Substitutions at the interface between an antibody Fv and a VOC family protein from Paenibacillus

The binder covered a face of the target built from helices, strands and the loops joining them. This surface was mixed: exposed hydrophobic side chains sat among lysines, arginine, aspartates and glutamates, and several backbone groups were open to hydrogen bonding. The target was a VOC family protein from Paenibacillus, and the sequence shown may be one domain of it. The binder was an antibody Fv, made of VH and VL. Every structure, gain, loss and unchanged result described here was computed, not measured.

Target sequence: MLVKGFNHLTINVKNLDKSLDFYTQILGLMIRHKGNKDPYLEWGTAWICLVEQENYSENIERKLGFDHIAFYIEEEYFMDAVKVLQENEVHIVRGPIQRGLGWTINFLDPDGIQLELHTSNLEERMKIWK

Starting Fv, VH and then VL: VH: QVQLVQSGAEVKKPGESVKVSCKASGYSIALGFIHWVRQAPGQGLEWMGWINARYDEAQYNEKFKGRVTITADKSTSTAYMELSSLRSEDTAVYYCARQAGMRDYWGQGTTVTVSS VL: DIQMTQSPSSLSASVGDRVTITCKASQNKYVPLAWYQQKPGKAPKLLISSADTLASGVPSRFSGSGSGTDFTLTISSLQPEDFATYFCQQRSLQLSTFGQGTKVEIK

The predicted pose of the binder on its target:
């Protein structure tokens, strides 16, 4: 298959108002489309769709399946982003931590979806992996 | 340690323009939105617009569209608001604000007085 | 356009009183609602975000509630430093609007 790359992520959220406040005001995403309950957000080159599902159960127990998604951030902005997360009392799962030549931080959105900011990429990571 | 520091008070005549600066320290303005809000003497708060410096993209309150321009310079971490064709009713304190969900940072305010 | 209507426009209360301020949005959905406190000569201070989330460093006597179009700020036991004007704001990035304010005065 001739896949060109990642296209978008869809996240089910319990309360769209809270999630929009998180993704736009805290994280700085732009709203590109405002649907009834399915806005499209932009974060750099990433397309993120939120879908409100008021009746879905919140589940924070470990399960097989999706663990987290990582986004690129330039190293010069990494510690500022860490400060934003800390000052807004965002749930930090781990980090800030150095991984090879890069830095990472893992945190939760309001519904417990794990997000990561990463300053490096796969090519750089493989240069120093043993 | 995040601070938004605005330029000083201005006295203007009707028909002139004013440009207020808002310098952010402790954070880069490229990480979020900088809002502009004004408050006339004895009045409530009025949202003027925002800029997202990462995208160099601004949104304006329709009341001010055509007279307001909001810009940013990422290299100096400074946002600007320019209001043209000033009228006496534009006399107000002008604030910049960084809204970050659970913690806002507001500039100290810039008094703009429009009088003959 | 979403318009925010606060009530009352002013109120008088004594230290220790429970104070309730309401804010009504003209439209339902996508109303990320915040509450602010403003003292004379000062910039507004965030109290509540996302309708019910207490902002960093804000005393627990402040609380927010509501959804849809009807929102409430509550001060469970009014303190002398709570004498101020309070604003609600819908923080939609399409068009943000403030309520007209509620002045809280000490009897």
């Amino acid at each position: 298959m001739l896949v060109k790359g990642f296209n978008h992520l869809t996240i089910n959220v319990k309360n769209l108002d809270k999630s929009l406040d998180f993704y736009t005001q805290i994280l700085g995403l732009m709203i590109r489309h405002k649907g009834n309950k399915d806005p499209y957000l932009e974060w750099g080159t990433a397309w993120i769709c939120l879908v409100e599902q008021e009746n879905y159960s919140e589940n924070i127990e470990r399960k097989l399946g999706f663990d987290h998604i990582a986004f690129y951030i330039e190293e010069e902005y990494f510690m500022d982003a860490v400060k934003v997360l800390q000052e807004n009392e965002v749930h930090i799962v781990r980090g800030p931590i150095q991984r090879g030549l890069g830095w990472t931080i893992n945190f939760l959105d309001p519904d417990g979806i794990q997000l990561e900011l990463h300053t490096s990429n796969l090519e750089e990571r493989m240069k120093i992996w043993k | 340690q995040v601070q938004l520091v605005q330029s000083g008070a201005e006295v203007k005549k009707p028909g002139e323009s004013v440009k207020v600066s808002c310098k952010a320290s402790g954070y880069s303005i490229a990480l979020g939105f900088i809002h502009w809000v004004r408050q006339a003497p004895g009045q409530g708060l009025e949202w003027m617009g925002w800029i997202n410096a990462r995208y160099d993209e601004a949104q304006y309150n329709e009341k001010f569209k055509g007279r307001v321009t909001i810009t940013a310079d990422k290299s100096t971490s400074t946002a600007y608001m320019e209001l043209s064709s000033l009228r006496s009713e534009d006399t107000a304190v002008y604030y910049c604000a960084r809204q970050a969900g659970m913690r806002d940072y507001w500039g100290q305010g810039t008094t703009v007085t429009v009088s003959s | 356009d979403i318009q925010m209507t606060q009530s009352p426009s002013s109120l008088s209360a004594s230290v220790g009183d429970r104070v309730t301020i309401t804010c009504k949005a003209s439209q339902n959905k996508y109303v990320p609602l915040a509450w602010y406190q403003q003292k004379p000569g000062k910039a507004p201070k965030l109290l509540i975000s996302s309708a019910d989330t207490l902002a960093s460093g804000v005393p627990s006597r402040f609380s927010g509630s509501g959804s849809g179009t009807d929102f409430t700020l509550t001060i469970s036991s009014l303190q002398p430093e709570d004498f101020a004007t309070y604003f609600c704001q819908q923080r939609s990035l399409q068009l943000s609007t403030f309520g007209q304010g509620t002045k809280v005065e000490i009897k």

Numbering ran sequentially along each chain, so it does not follow an antibody numbering scheme. Binder residues are marked VH or VL; all others belong to the target. In the starting model, VH lay over the helix from Y77 to N88 and over G28, L29, M30, R32 and E42. VL lay over L16 to Q25 and over the loop from K34 to K37. Each variant was compared with the template, meaning the best design up to that point.

1. If VH S28E + VH Y55L + VL K29T were made, binding to the target would likely be far poorer, so the template stayed as it was. In the template, VH Y55 packed on M30 and E42, and its side chain hydrogen-bonded to the backbone of E42 and G44. VH S28 packed on Y77 and made a backbone hydrogen bond to D80, while VL K29 had no lasting contact. Leucine cannot form the hydrogen bonds tyrosine made, which may have contributed. The model gave no dependable pose for the variant, so the loss could not be assigned to one substitution.

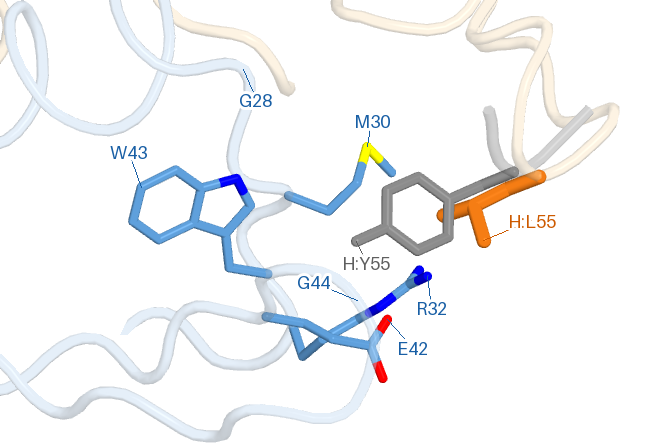
Close-up of VH Y55L laid onto the earlier design's pose, with the old side chain in gray, the new one in orange, and target residues including M30, E42 and G44 in blue. In every panel, a dashed line is a polar contact in that particular model; the description keeps to bonds found in a majority of the models.

2. With VH Y27L + VH Y55W + VL S56V applied, binding to the target was presumably reduced by a wide margin, and the template was kept. VH Y27 had packed on D80, K83, V84 and E87, with side-chain hydrogen bonds to E87 and to the backbone of K83. VH Y55 held the M30 and E42 region, and VL S56 only brushed E87 and E89. Leucine at VH 27 would keep some hydrophobic character but lose the hydrogen bonding, a plausible part of the cost. Again the variant's placement was too uncertain to separate the three effects.

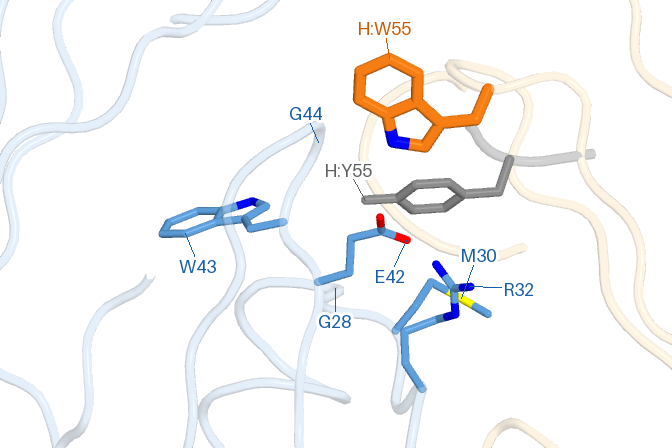
Close-up of VH Y55W, drawn with target residues including M30, E42, W43 and G44.

3. Per the model, binding after VH Y27D + VH A100S + VL S56Y moved steeply downward relative to the template, which was retained. VH Y27 was the main contact among the three, lying against the D80 to E87 stretch of helix. VH A100 contributed a backbone hydrogen bond to N88, and VL S56 sat lightly near E87 and E89. Aspartate replaced a large aromatic ring with a small charged group, so lost packing may explain part of the result. No reliable pose was available to test that inference.

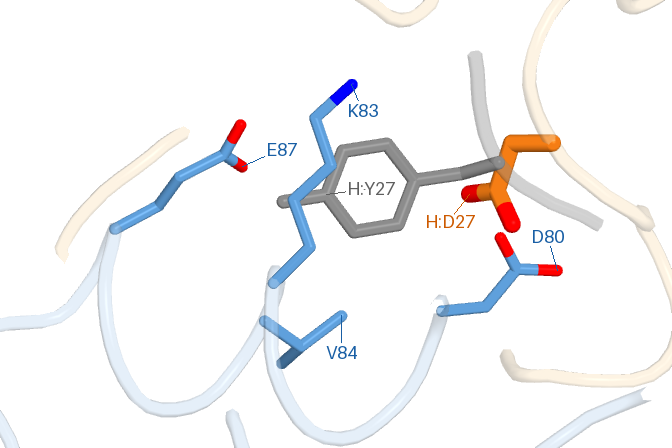
Close-up of VH Y27D, drawn with target residues D80, K83, V84 and E87.

4. After VH Y55H + VL R91N + VL Q94Y, the binder was predicted to show affinity on a par with the template, and none of the three was carried forward. VH H55 still packed on M30 and E42, added G44, and kept a side-chain hydrogen bond to the backbone of G44, though not the one to E42. VL R91 lost its salt bridge with D21 and its backbone hydrogen bond to Q25. VL Y94 kept its packing on K34, added I31, and hydrogen-bonded through its side chain to the backbone of I31 and R32. These gains may have offset the losses.

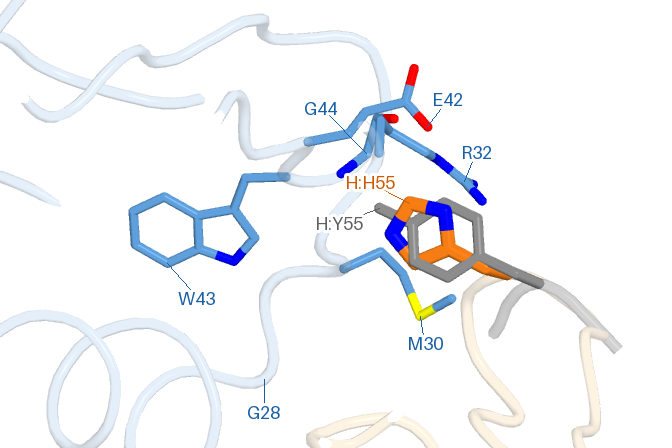
Close-up of VH Y55H, drawn with target residues including M30, E42 and G44.

5. If VH F33V + VL D52E + VL T53F were made, binding to the target would likely be much poorer, and the template did not change. VH F33 had packed on G28, L29 and M30, VL D52 had formed a salt bridge with K18, and VL T53 had touched K18 only lightly. Valine is smaller than phenylalanine and not aromatic, so weaker hydrophobic packing was one possible cause. Glutamate at VL 52 kept the negative charge, but without a trustworthy pose its effect could not be judged.

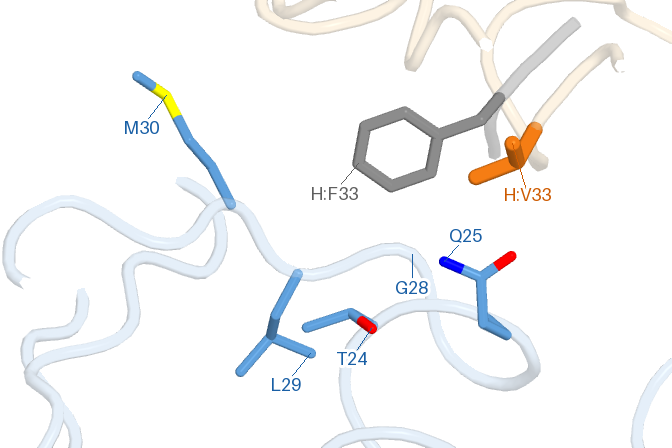
Close-up of VH F33V, drawn with target residues including G28, L29 and M30.

6. With VH M102K applied, binding to the target was presumably enhanced, and this single substitution was carried into the template. Methionine had packed on N88 and E89 and made a backbone hydrogen bond to N88. Lysine kept all of that and added a salt bridge with E89. The pairing of opposite charges is the likeliest reason for the gain. Elsewhere, VH G26 gained a backbone hydrogen bond to K83, while VH Y27 no longer packed on V84.

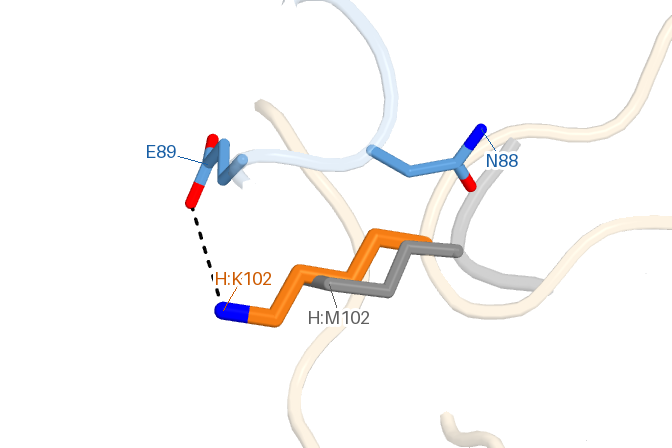
Close-up of VH M102K, drawn with target residues N88 and E89.

7. Per the model, binding after VH Y27R + VH A30E + VH Y55F moved far downward relative to the template, which was left unchanged. In the template, VH Y27 packed on D80, VH A30 packed on Y77, and VH Y55 both packed on M30 and E42 and hydrogen-bonded to the backbone of E42 and G44. Phenylalanine keeps the aromatic ring of tyrosine but cannot hydrogen-bond through its side chain, which may have mattered. The variant's pose was unsettled, so the three changes could not be told apart.

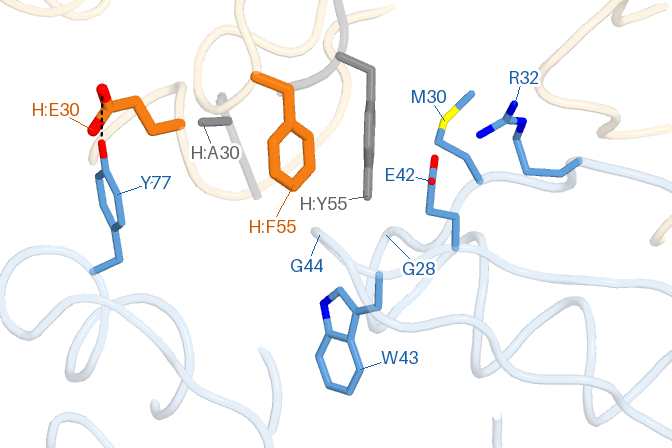
Close-up of VH Y55F and VH A30E, drawn with target residues including M30, E42, G44 and Y77.

8. After VH H35S + VH R103N + VL S50W, the binder was predicted to show a large loss in affinity relative to the template, and all three were dropped. VH H35 made only slight contact with Q25. VH R103 hydrogen-bonded through its side chain to the backbone of E87 and through its own backbone to N88, and VL S50 packed on K18. Tryptophan is far larger than serine, so crowding at VL 50 was possible. The model did not settle on a pose that could confirm it.

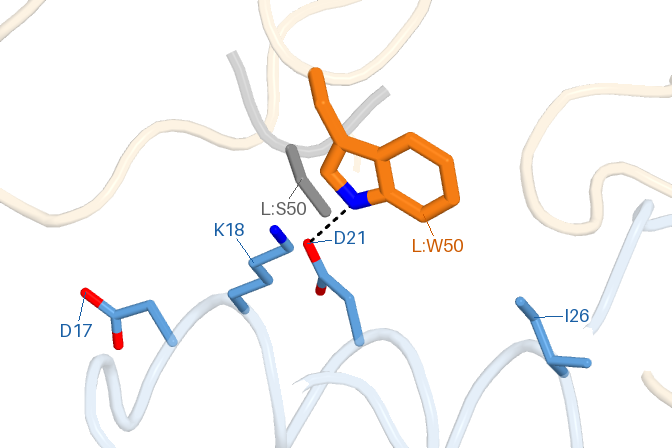
Close-up of VL S50W, drawn with target residues including K18 and D21.

9. If VH G101I + VL V31G + VL Q94D were made, binding to the target would likely be better, and all three joined the template. VH G101 had only grazed D21, I26 and N88; isoleucine packed on D21, F22 and I26 and made a backbone hydrogen bond to N88. VL G31 gained a backbone hydrogen bond to D17. VL D94 exchanged the packing of glutamine on K34 for a salt bridge, a natural match of charges. VH R103 lost its hydrogen bonds to E87 and N88, evidently without cancelling the predicted gain. The share owed to each substitution remained unknown.

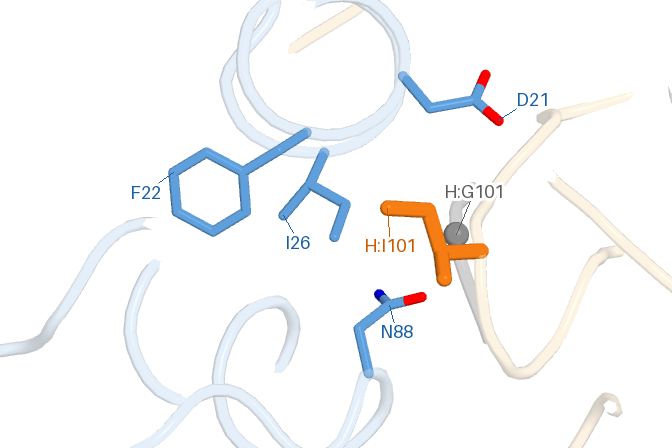
Close-up of VH G101I, drawn with target residues D21, F22, I26 and N88.

10. With VH A100G + VL P32S + VL L93Q applied, binding to the target was presumably enhanced again, and the template took up all three. VH position 100 stayed at the margin, near Q25 and N88. VL S32 replaced the packing of proline on D17, L20 and D21 with a hydrogen bond to D21. VL Q93 gave up contact with T24 but kept I31 and hydrogen-bonded through its side chain to the backbone of I31. The added polar side chains may suit this partly polar surface, although the gain belonged to the set as a whole.

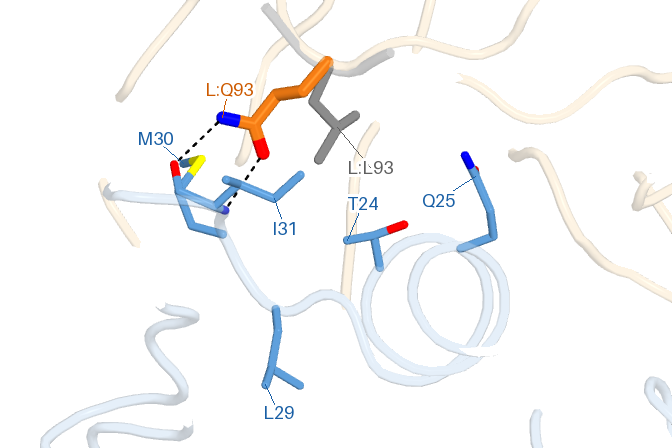
Close-up of VL L93Q, drawn with target residues including T24 and I31.

11. Per the model, binding after VL T53I moved neither up nor down relative to the template, which kept its threonine. VL T53 had hydrogen-bonded to K18, whereas isoleucine, which has no polar side-chain group, only skimmed it. VH R98 also lost its hydrogen bond to the backbone of I26. The hydrogen bond to K18 therefore seemed to contribute little by itself.

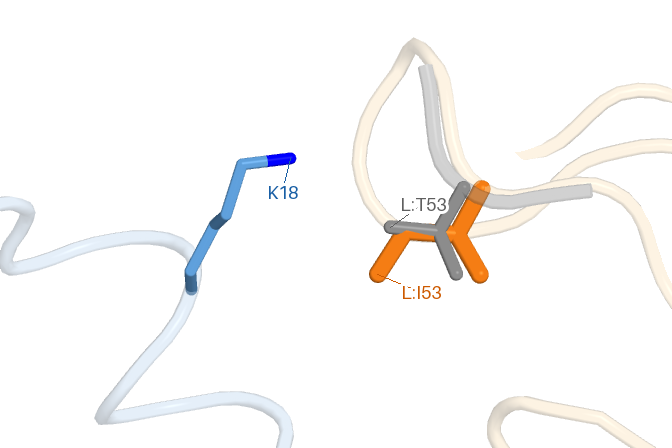
Close-up of VL T53I, drawn with target residue K18.

12. After VH S28D + VH N52S + VL R91Y, the binder was predicted to show a loss in affinity relative to the template, and none was kept. VH D28 retained the packing on Y77 and the backbone hydrogen bond to D80. VL Y91 even gained a hydrogen bond to D21 and packing on D21 and Q25. VH S52, however, lost the side-chain hydrogen bond to the backbone of G28 and most of its contact with M30. The shorter reach of serine is a reasonable explanation, though it was not isolated.

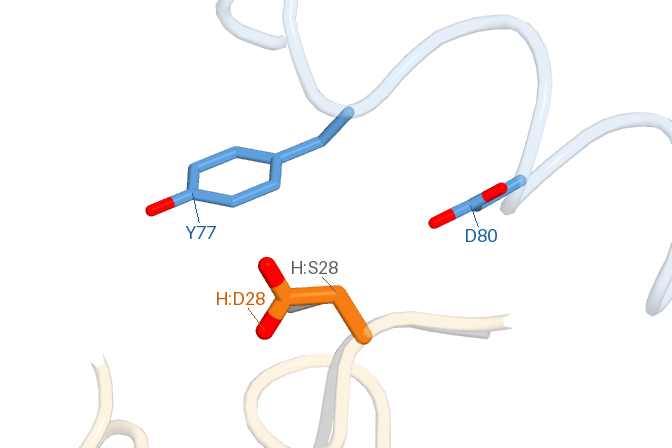
Close-up of VH S28D, drawn with target residues Y77 and D80.

13. If VL Y30L were made, binding to the target would likely be comparable, and the template retained tyrosine. VL Y30 packed on L16, L20, K34 and P39, and its side chain hydrogen-bonded to the backbone of G35 and K37. Leucine kept L16, L20 and K34 but lost P39 and both hydrogen bonds. Hydrophobic packing on the two leucines may have been what mattered most at this position.

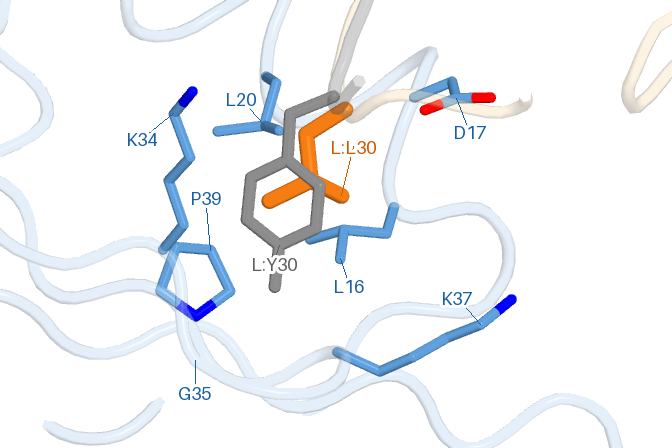
Close-up of VL Y30L, drawn with target residues including L16, L20, K34, G35 and K37.

14. With VH E57D + VH K102G + VL R91N applied, binding to the target was presumably reduced, and the template was not altered. VH D57 preserved the salt bridge with R32 and the packing on M30, and VL position 91 made only light contact with Q25 before and after. VH G102 kept its backbone hydrogen bond to N88 but lost the packing and the salt bridge with E89. Glycine has no side chain to supply them, which made this the likeliest source of the loss.

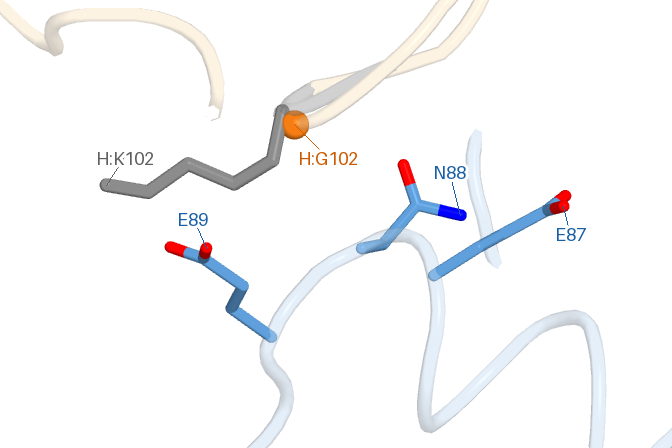
Close-up of VH K102G, drawn with target residues E87, N88 and E89.

15. Per the model, binding after VH E57W + VH K102E + VL D52Q moved sharply downward relative to the template, which remained in place. VH W57 packed on M30 and R32 but gave up the salt bridge with R32. VH E102 still packed on N88 and E89, yet lost its backbone hydrogen bond to N88 and placed a negative charge near that of E89. VL Q52 lost the salt bridge with K18 and had no steady contact. Losing three charge pairs at once could well account for a large drop, but their separate costs were not resolved.

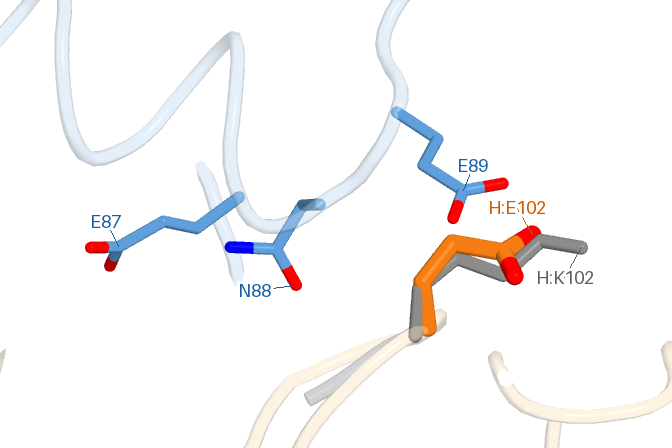
Close-up of VH K102E, drawn with target residues E87, N88 and E89.

16. After VH R54D + VH I101V + VL Y30L, the binder was predicted to show parity in affinity with the template, and no substitution was adopted. VH R54 had touched W43 and G44 only lightly, and aspartate had no steady contact. VH V101 kept D21, I26 and the backbone hydrogen bond to N88 but lost Q25. VL L30 again kept L16, L20 and K34 without the hydrogen bonds of tyrosine. Valine is hydrophobic like isoleucine, which may be why the smaller side chain was tolerated.

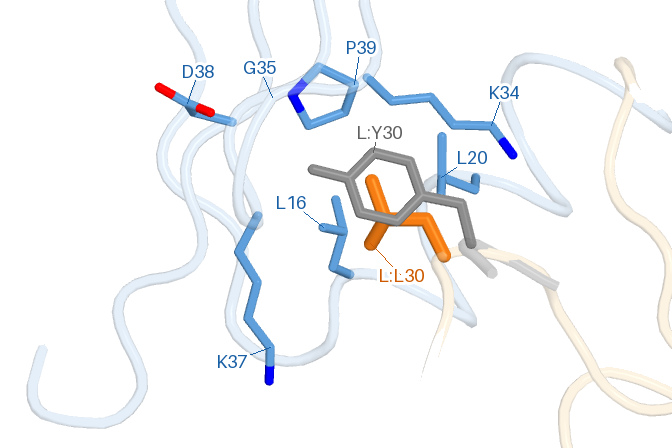
Close-up of VL Y30L, drawn with target residues including L16, L20, K34, G35 and K37.

17. If VH F33V + VL Y30L + VL R91A were made, binding to the target would likely be poorer, and the template stood. VH V33 lost the contacts of phenylalanine with G28, L29 and M30. VL A91, like arginine before it, only brushed Q25, and VL L30 kept its hydrophobic contacts. Because VL Y30L alone had been predicted neutral, the lost aromatic packing at VH 33 was the more probable cause, although VL R91A was never tested alone.

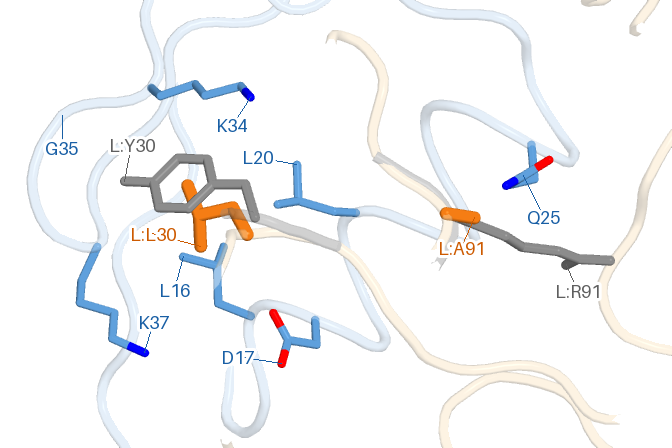
Close-up of VL Y30L and VL R91A, drawn with target residues including L16, L20, Q25, K34 and G35.

The best design was therefore the template formed at the tenth variant. It carried VH A100G + G101I + M102K and VL V31G + P32S + L93Q + Q94D, and its predicted binding was far better than that of the starting Fv.

Final Fv, VH and then VL: VH: QVQLVQSGAEVKKPGESVKVSCKASGYSIALGFIHWVRQAPGQGLEWMGWINARYDEAQYNEKFKGRVTITADKSTSTAYMELSSLRSEDTAVYYCARQGIKRDYWGQGTTVTVSS VL: DIQMTQSPSSLSASVGDRVTITCKASQNKYGSLAWYQQKPGKAPKLLISSADTLASGVPSRFSGSGSGTDFTLTISSLQPEDFATYFCQQRSQDLSTFGQGTKVEIK

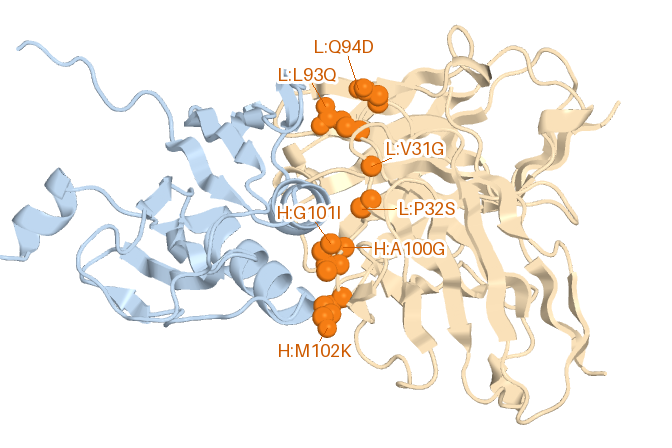
The whole final complex, with the target in pale blue, the binder in pale orange, and the side chains that differ from the starting design as orange spheres.

For this target, the predictions favored matching charge to charge around a hydrophobic core. The clearest case was VH 102, beside E89: lysine helped when introduced alone, while glycine and glutamate appeared only in weaker combinations. An acidic residue at VL 94 suited K34, and aspartate at VL 52 was best left facing K18. At VH 57, an acidic side chain could pair with R32; aspartate kept that contact, while tryptophan lost it.

Hydrophobic side chains were favored at VH 101, against D21 and I26, and at VL 30, against L16 and L20, where leucine served about as well as tyrosine. Phenylalanine at VH 33 was worth keeping over G28, L29 and M30, since both combinations containing valine were predicted to be weaker. Tyrosine at VH 27 was also the safer choice, as leucine, aspartate and arginine all appeared in much weaker combinations. At VH 55, tyrosine or histidine could pack on M30 and hydrogen-bond to the backbone of G44; leucine, tryptophan and phenylalanine fared badly, though never alone.

Small polar side chains suited VL 32, near D21, and VL 93, near the backbone of I31, with the caution that both arrived together with VH A100G. The predictions advised against negative charge near E89, against shortening VH N52 beside G28, and against a bulky residue at VL 50. The last two warnings rest on combined substitutions and remain tentative.